A phenylalanine on a loop of the target, a C-CAP/cofactor C-like domain-containing protein from Cryptosporidium, meets two helices of an 82-residue minibinder. All structures and outcomes here are computed predictions, and none has been measured.

Target sequence: MPLGSISNLIKKNIELRSGELSNELKIENVHESTLKILSGVDKVEISDASSCTILVGPVTTSIFINKCKNCIICVTCRQIRLHNSEGVQVWLSCCTPPLMENCKHITFDLREKTNSNYYREYESHLKKKNVDNCEFLSLERFTVSDFSWLRLQSSPNWSLGKIELSTIL

Starting binder: NEEEEDERLLILIRLAMAYYLREHTGEDGDRAADVWLEYKDKGALEFGEAMIEFFRENASEDASEEFLNALEELEEFVRRMR

Predicted complex (target, then binder):
């Protein structure tokens, strides 16, 4: 049976590869851990994670991040939503503007293409799934919808930044 | 005035959406986000009507009182603007 969830981890380093994962993956209740998910999945939910670094292979539909604190999350996806999270840094390629609700201190760093074998395999996986045709948002067009910010001015709960990823990639 | 009404409508849409997304973490939430992104740059009335239609067709049978109240307020406001 393919693995559909990863849960209840403390101070672990986990690496998972293709053939071990279901189409939908739930990562929940993980702390002080590093997770490398080295295959494509259709949908990912990450909930109740703290002080984690989570690298996810290409997500063909959406990633949902809930109740996460002080995490670094690396993902390529179509859609990303964050709820009830604080201090999350996302190294991100996405096709639509992120959506947030009840979040603070969220940092987005837009991925640039790289020559690493990991990212070439990543793009190859997207093509094999016939996941075509969203253009990833460029820096100039990047915006975020913050549903806890009930004013029309820009939300203070997110920012663009640079995330140091040299040891992970 | 018209600008003030549009701003209030946009706030009501955001509030209803916040409660909906809080309660729908799966595909229904993904679809709500897609409708939001398709309509958010259209006129406020058209945007509100699209979101109300989506919410009416896709609210869970055990939707929270908070969501239902937000949706009802949004519906009333849109009705008054017509």
């Amino acid at each position: 049976m393919p693995l559909g969830s990863i849960s209840n981890l403390i101070k672990k380093n986990i690496e998972l590869r293709s053939g071990e994962l279901s189409n939908e993956l739930k990562i929940e209740n993980v702390h002080e851990s590093t997770l490398k998910i080295l295959s494509g999945v259709d949908k990912v939910e990450i909930s109740d994670a703290s002080s984690c670094t989570i690298l996810v292979g290409p997500v063909t539909t959406s990633i949902f991040i809930n109740k996460c604190k002080n995490c670094i999350i690396c993902v390529t996806c179509r859609q990303i939503r964050l709820h009830n999270s604080e201090g999350v840094q996302v190294w991100l390629s996405c096709c639509t503007p992120p959506l947030m609700e009840n979040c603070k201190h969220i940092t987005f760093d837009l991925r640039e293409k790289t020559n690493s074998n990991y990212y070439r395999e990543y793009e190859s996986h997207l093509k094999k799934k016939n996941v075509d045709n969203c253009e990833f948002l460029s820096l100039e067009r990047f915006t975020v919808s913050d549903f806890s910010w009930l004013r029309l001015q820009s939300s203070p709960n997110w920012s663009l930044g640079k995330i140091e990823l040299s040891t992970i990639l | 005035n018209e600008e003030e009404e549009d701003e209030r409508l946009l706030i009501l849409i955001r509030l209803a959406m916040a409660y909906y997304l809080r309660e729908h973490t799966g595909e229904d939430g993904d679809r709500a986000a897609d409708v939001w992104l398709e309509y958010k740059d259209k006129g406020a009335l058209e945007f509100g009507e699209a979101m109300i239609e989506f919410f009416r067709e896709n609210a869970s049978e055990d939707a929270s009182e908070e969501f239902l109240n937000a949706l009802e307020e949004l519906e009333e406001f849109v009705r008054r603007m017509r």

That phenylalanine is the target's Phe147. The binder's first helix also reaches target Leu150 and Leu152, while its second faces target Lys43, Arg78 and Arg81. Each round mutates the best design so far and is compared with it, and only improvements are carried forward.

## Round 1

What follows from combining L15K in the first helix, H24N in the connecting loop and E27S in the second helix?

Result: Predicted binding is improved, and all three mutations are kept. Binder position 24 grazes target Arg81 before and after, while 15 and 27 make no lasting contact. The contacts do not explain the gain, and no single mutation can take credit.

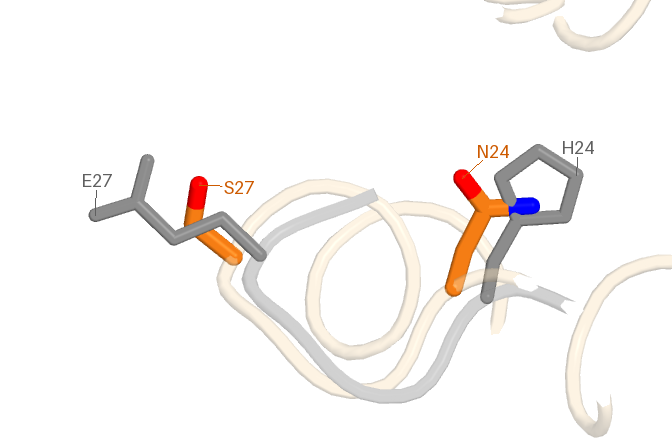
H24N and E27S, with old side chains gray and new ones orange; target residues, blue in close-ups, are too distant to appear here. Dashes in these pictures mark polar contacts in a single prediction; the discussion ignores those that don't recur across predictions.

## Round 2

Does reversing a charge in the first helix with E7K matter?

Result: Predicted binding is essentially unchanged. Binder Glu7 only brushes target Leu152, and lysine finds no steady partner, so little seems to be at stake.

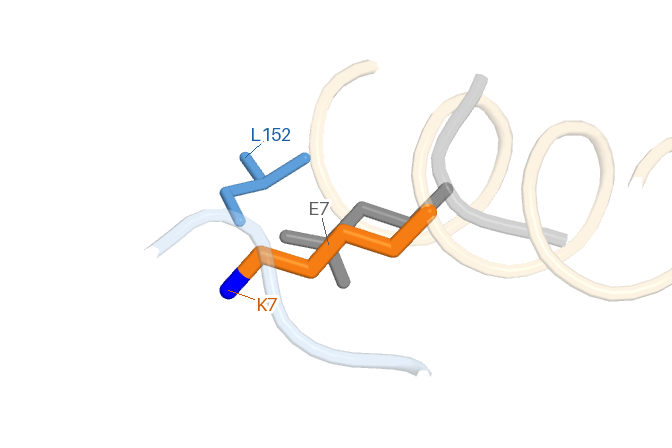
E7K beside target Leu152.

## Round 3

How does D30Q, in the second helix, fare?

Result: It sharply reduces predicted binding. Binder Asp30 forms salt bridges with target Lys43 and Arg81, a hydrogen bond with Ser62 and a backbone hydrogen bond with Gln79. Glutamine retains only the Ser62 bond, and first-helix contacts shift. Either its extra length or its lack of charge could be responsible.

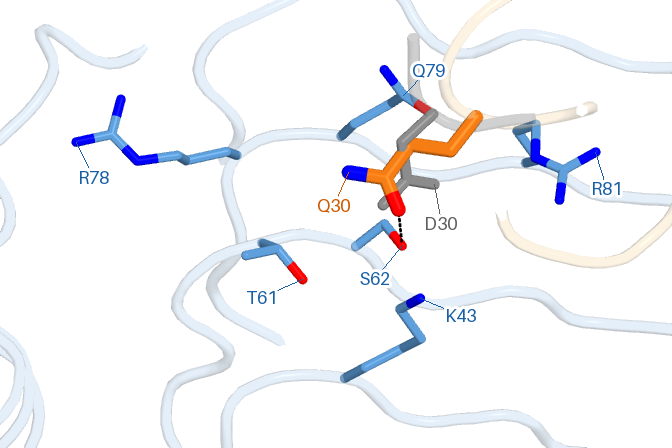
D30Q among target Lys43, Ser62, Gln79 and Arg81.

## Round 4

What happens when A18E adds an acid to the first helix?

Result: Predicted binding is greatly reduced. Binder Ala18 lightly touches target Glu101 and Phe147, but the mutant cannot be placed reliably on the target. A longer, negative side chain may be repelled by Glu101 and sit poorly beside the aromatic ring.

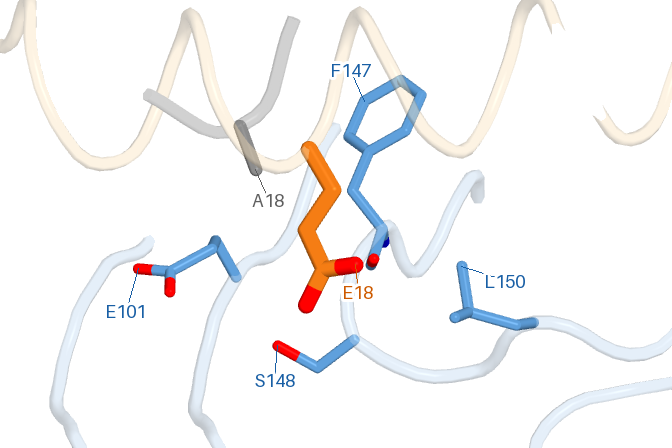
A18E near target Glu101, Phe147, Ser148 and Leu150.

## Round 5

L37N puts a polar side chain in the second helix. What is the effect?

Result: The mutation improves predicted binding and is kept. Binder Leu37 rests against target Thr96 and Pro97. Asparagine stays against Pro97 and hydrogen-bonds to its backbone, which plausibly accounts for the gain, although contacts also shift elsewhere.

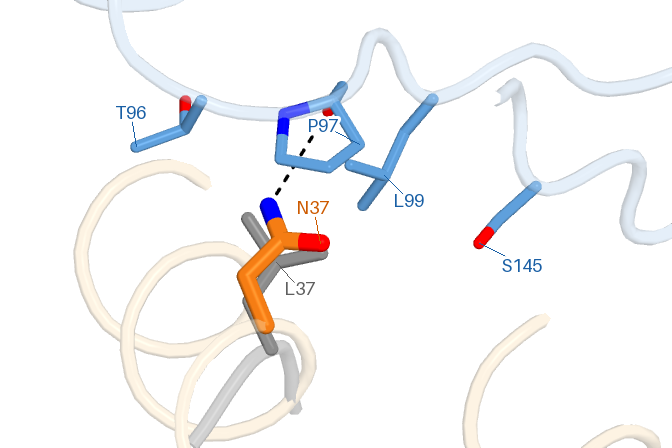
L37N with target Thr96, Pro97, Leu99 and Ser145.

## Round 6

What do the conservative second-helix mutations D34E, W36Y and N37Q do together?

Result: They reduce predicted binding. Binder position 34 loses its salt bridge to target Arg78 and its hydrogen bond to Gln79. Tyrosine at 36 still meets target Phe147 but lacks tryptophan's bond to Ser145, while glutamine at 37 preserves the contacts with target Pro97. The first two mutations look the likelier causes, though neither is isolated.

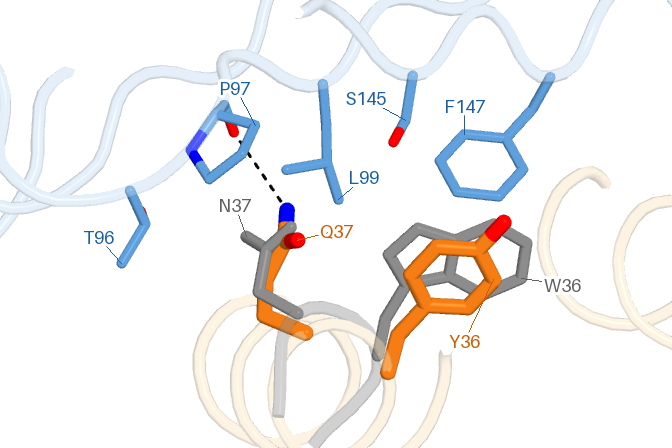
N37Q and W36Y with target Pro97, Ser145 and Phe147.

## Round 7

How does the first helix take a branched side chain, A18V?

Result: Predicted binding stays about the same, so alanine remains. Valine lies more fully against target Phe147, and binder Arg14 gains a hydrogen bond to the backbone of target Trp149. Binder Glu7, however, slips from target Leu152, and these changes may cancel.

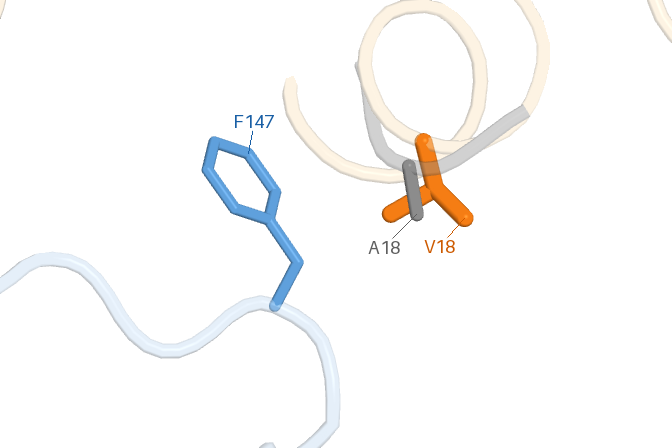
A18V beside target Phe147.

## Round 8

And if A18G removes that side chain?

Result: Predicted binding is improved, and glycine is carried forward. Like alanine, it only skims target Phe147, but binder Lys15 now settles against target Leu150. Losing the methyl group may let the helix sit more snugly, despite glycine's usual cost to helix stability.

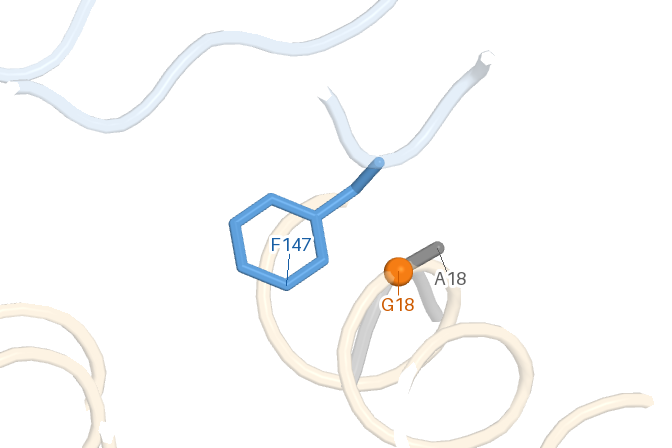
A18G beside target Phe147.

## Round 9

What comes of neutralizing a second-helix acid with D30N?

Result: There is no appreciable change in predicted binding, and aspartate stays. Asparagine gives up the salt bridges to target Lys43 and Arg81, yet hydrogen-bonds to Arg81 and keeps the bonds to Ser62 and Gln79. Set beside D30Q, this suggests that length matters more than charge here.

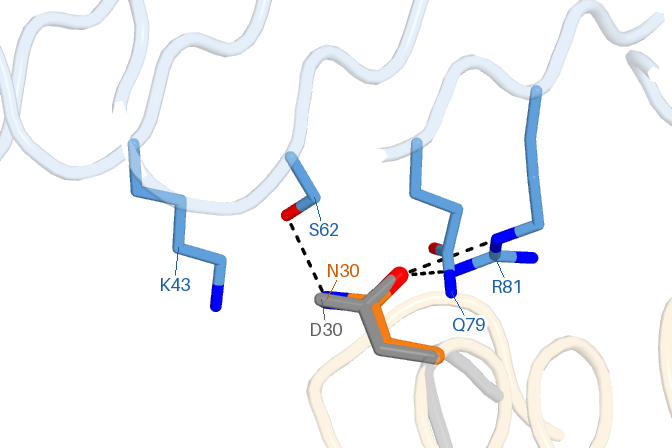
D30N among target Lys43, Ser62, Gln79 and Arg81.

## Round 10

A33I adds hydrophobic bulk to the second helix. How does the design respond?

Result: Predicted binding is strongly reduced. Binder Ala33 sits against target Leu99, and isoleucine also reaches Gln79 and Arg81. Meanwhile binder Asp30 loses its backbone bond to target Gln79, and binder Trp36 leaves target Ser145. The extra bulk probably wedges the surfaces apart.

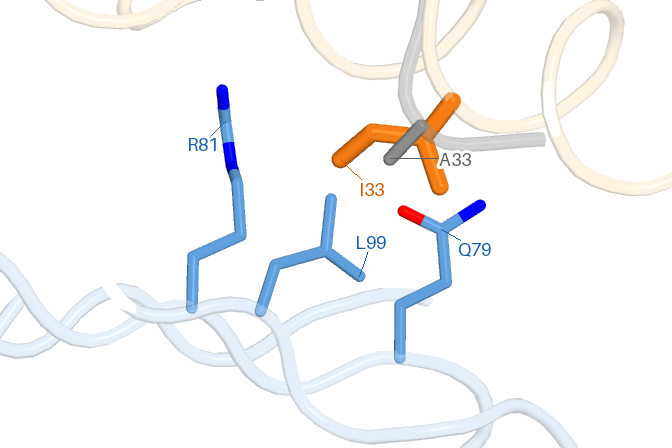
A33I with target Gln79, Arg81 and Leu99.

## Round 11

What does W36S, exchanging a large ring for a small hydroxyl group, do in the second helix?

Result: It reduces predicted binding. Binder Trp36 lies against target Phe147 and Ser145 and hydrogen-bonds to the latter, whereas serine hardly reaches Phe147. Binder Asn37 also loses target Pro97, and binder Arg14 loses target Leu150, so the ring may help seat the wider interface.

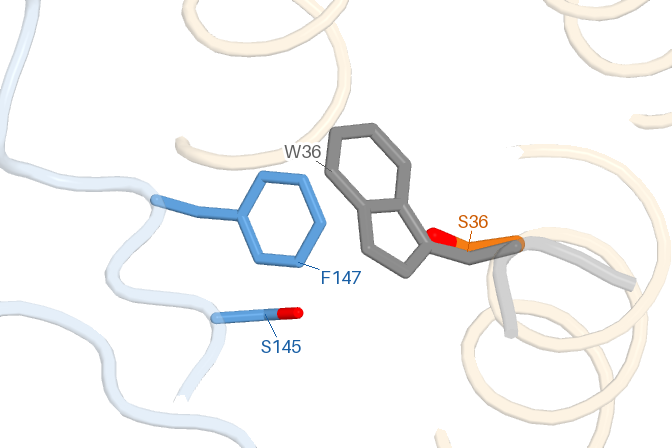
W36S with target Ser145 and Phe147.

## Round 12

How do R22I in the first helix, G26D in the loop and K40L in the second helix fare together?

Result: Predicted binding is reduced. Isoleucine at 22 still touches target Glu101 but cannot form arginine's salt bridge. Binder position 26 keeps its backbone bond to target Arg81. Leucine at 40 lacks lysine's contact with target Pro97, and binder Asn37 loses its hydrogen bond there. The blame cannot be assigned to one mutation.

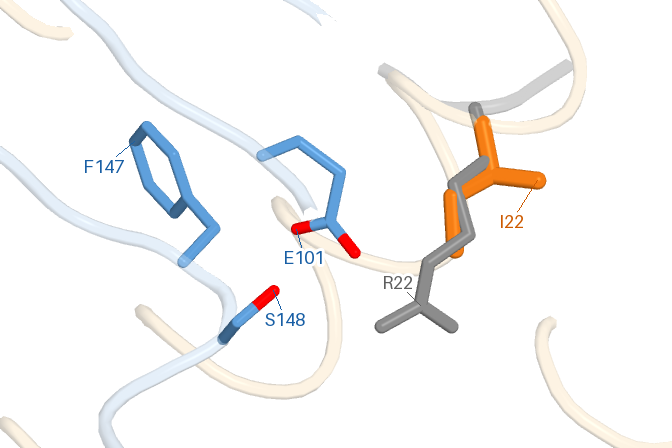
R22I with target Glu101, Phe147 and Ser148.

## Round 13

What about E7F in the first helix, N24D in the loop and D34K in the second helix?

Result: Predicted binding is greatly reduced, and the binder docks differently. Binder position 7 moves from target Leu152 to Gln79, Ile80, Arg81 and Leu99, while 24 and 34 lose contact. Lysine at 34 may be repelled by target Arg78, or the phenylalanine may favor another patch; these effects cannot be separated.

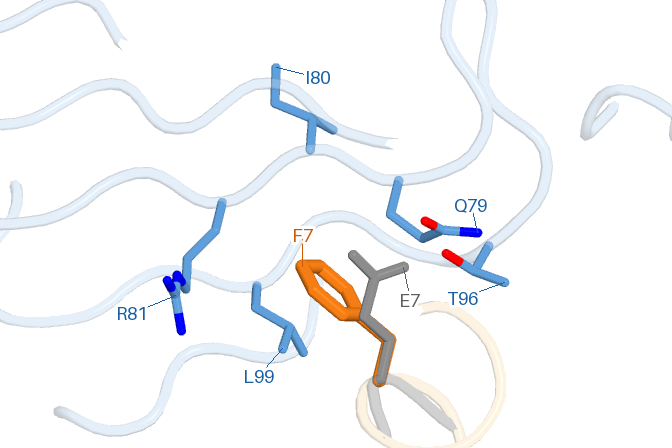
E7F with target Gln79, Ile80, Arg81 and Leu99, with the old binder laid onto the new pose.

## Round 14

What does R22G do alone, near the end of the first helix?

Result: This mutation reduces predicted binding. The salt bridge from binder Arg22 to target Glu101 disappears, leaving faint contact with His83 and Glu101, and binder Asn37 parts from target Pro97. As in round 12, the charge pair appears useful, though glycine may also loosen the helix.

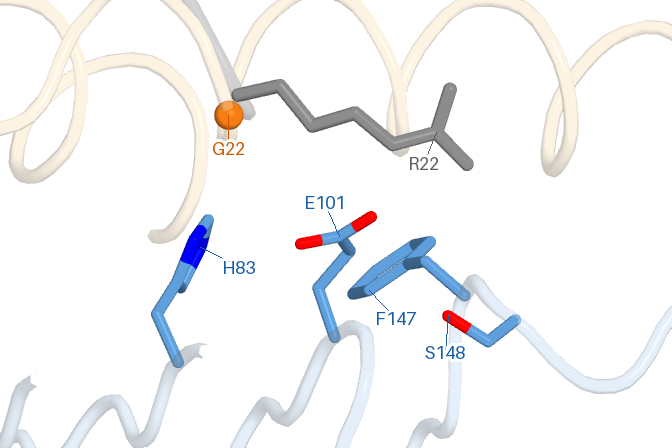
R22G with target His83, Glu101, Phe147 and Ser148.

## Round 15

How does glycine fare in the second helix, as N37G?

Result: A large reduction in predicted binding follows. Binder Asn37 nestles against target Thr96 and Pro97 and bonds to the proline's backbone. Glycine keeps none of this, suggesting that the site needs a side chain to bridge the gap.

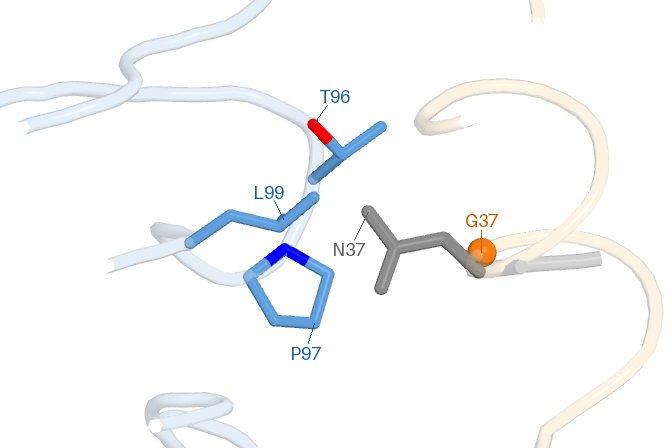
N37G with target Thr96, Pro97 and Leu99.

## Round 16

What happens when D34N turns a second-helix acid into an amide?

Result: Predicted binding is reduced. Asparagine preserves the hydrogen bond to target Gln79 but loses the salt bridge to Arg78. Since the shape hardly changes, charge appears to matter more at binder position 34 than at 30.

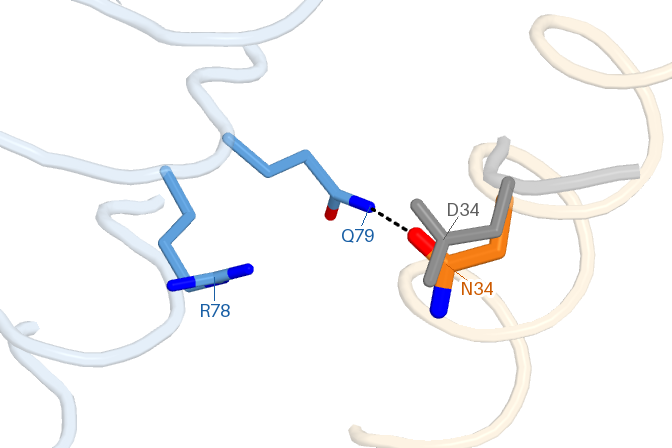
D34N with target Arg78 and Gln79.

## Round 17

What is the joint effect of I11V and R14M in the first helix and N37D in the second?

Result: Together they reduce predicted binding. Valine retains little of isoleucine's contact with target Leu150, Arg151 and Leu152. Methionine still meets Leu150 but loses arginine's contact with target Phe147 and its hydrogen bonds to the backbone of Trp149 and Arg151. Aspartate, lacking asparagine's side-chain donor, keeps target Thr96 but loses Pro97, and binder Trp36 leaves target Ser145. Any of these losses could contribute.

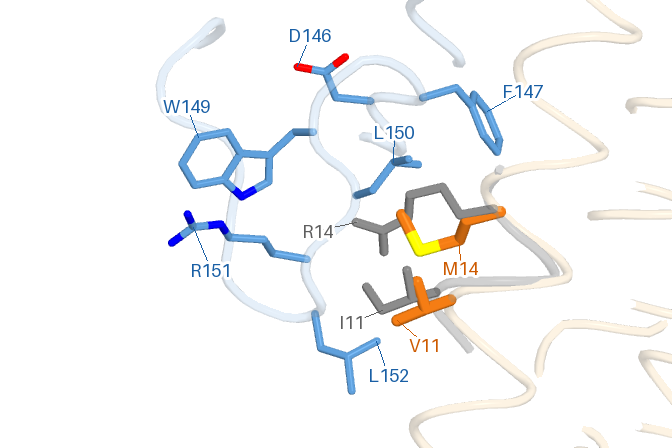
R14M and I11V with target Phe147, Trp149, Leu150, Arg151 and Leu152.

## Round 18

Does restoring a starting residue in the first helix, K15L, make a difference?

Result: Predicted binding is effectively unchanged, so lysine stays. Binder Lys15 leans on target Leu150, which leucine only grazes, so this contact seems to contribute little by itself.

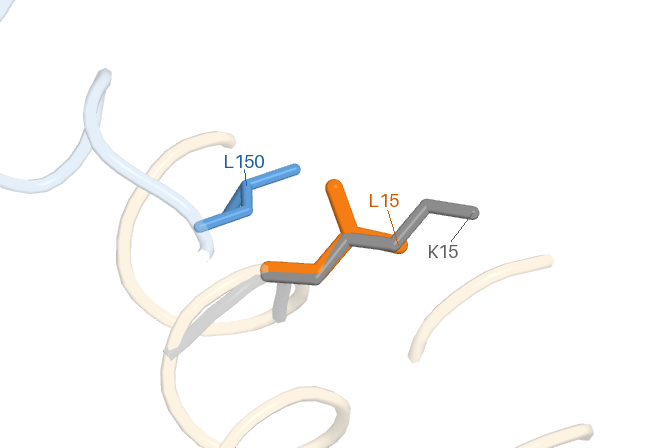
K15L beside target Leu150.

## What the target wants

The best design overall carries L15K, A18G, H24N, E27S and L37N, and its predicted binding is greatly improved over the start.

Final binder: NEEEEDERLLILIRKAMGYYLRENTGSDGDRAADVWNEYKDKGALEFGEAMIEFFRENASEDASEEFLNALEELEEFVRRMR

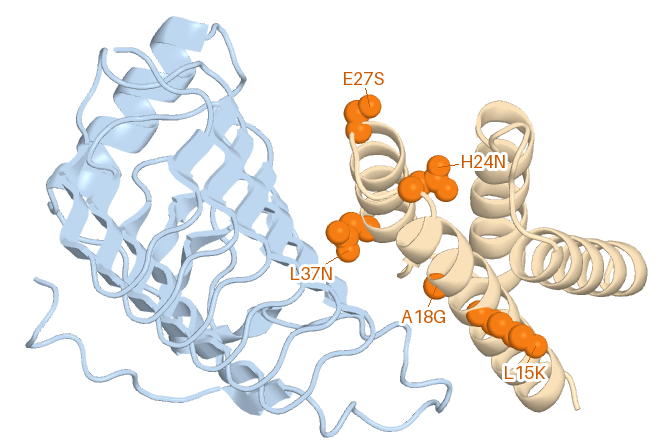
The whole final complex, with the target pale blue, the binder pale orange and side chains that differ from the start as orange spheres.

Around the target's Phe147 loop, the predictions favor hydrophobic contact combined with hydrogen bonding. Binder Met17, Leu21 and Trp36 gather on the ring, and the tryptophan also bonds to target Ser145. Binder Ile11 and Arg14 hold the stretch from target Trp149 to Leu152, although they are only tested alongside each other and a third mutation.

Elsewhere they favor arginine at binder position 22 for target Glu101, aspartate at 34 for target Arg78, and asparagine at 37 for the backbone of target Pro97. Binder position 30 suits a short polar side chain, either aspartate or asparagine. Position 33 suits a small one, and 18 does best with glycine, though alanine and valine are tolerated.

The predictions weigh most heavily against glutamate at binder position 18, glutamine at 30, isoleucine at 33 and glycine at 37. They also discourage removing the charges at 22 and 34 or the large ring at 36.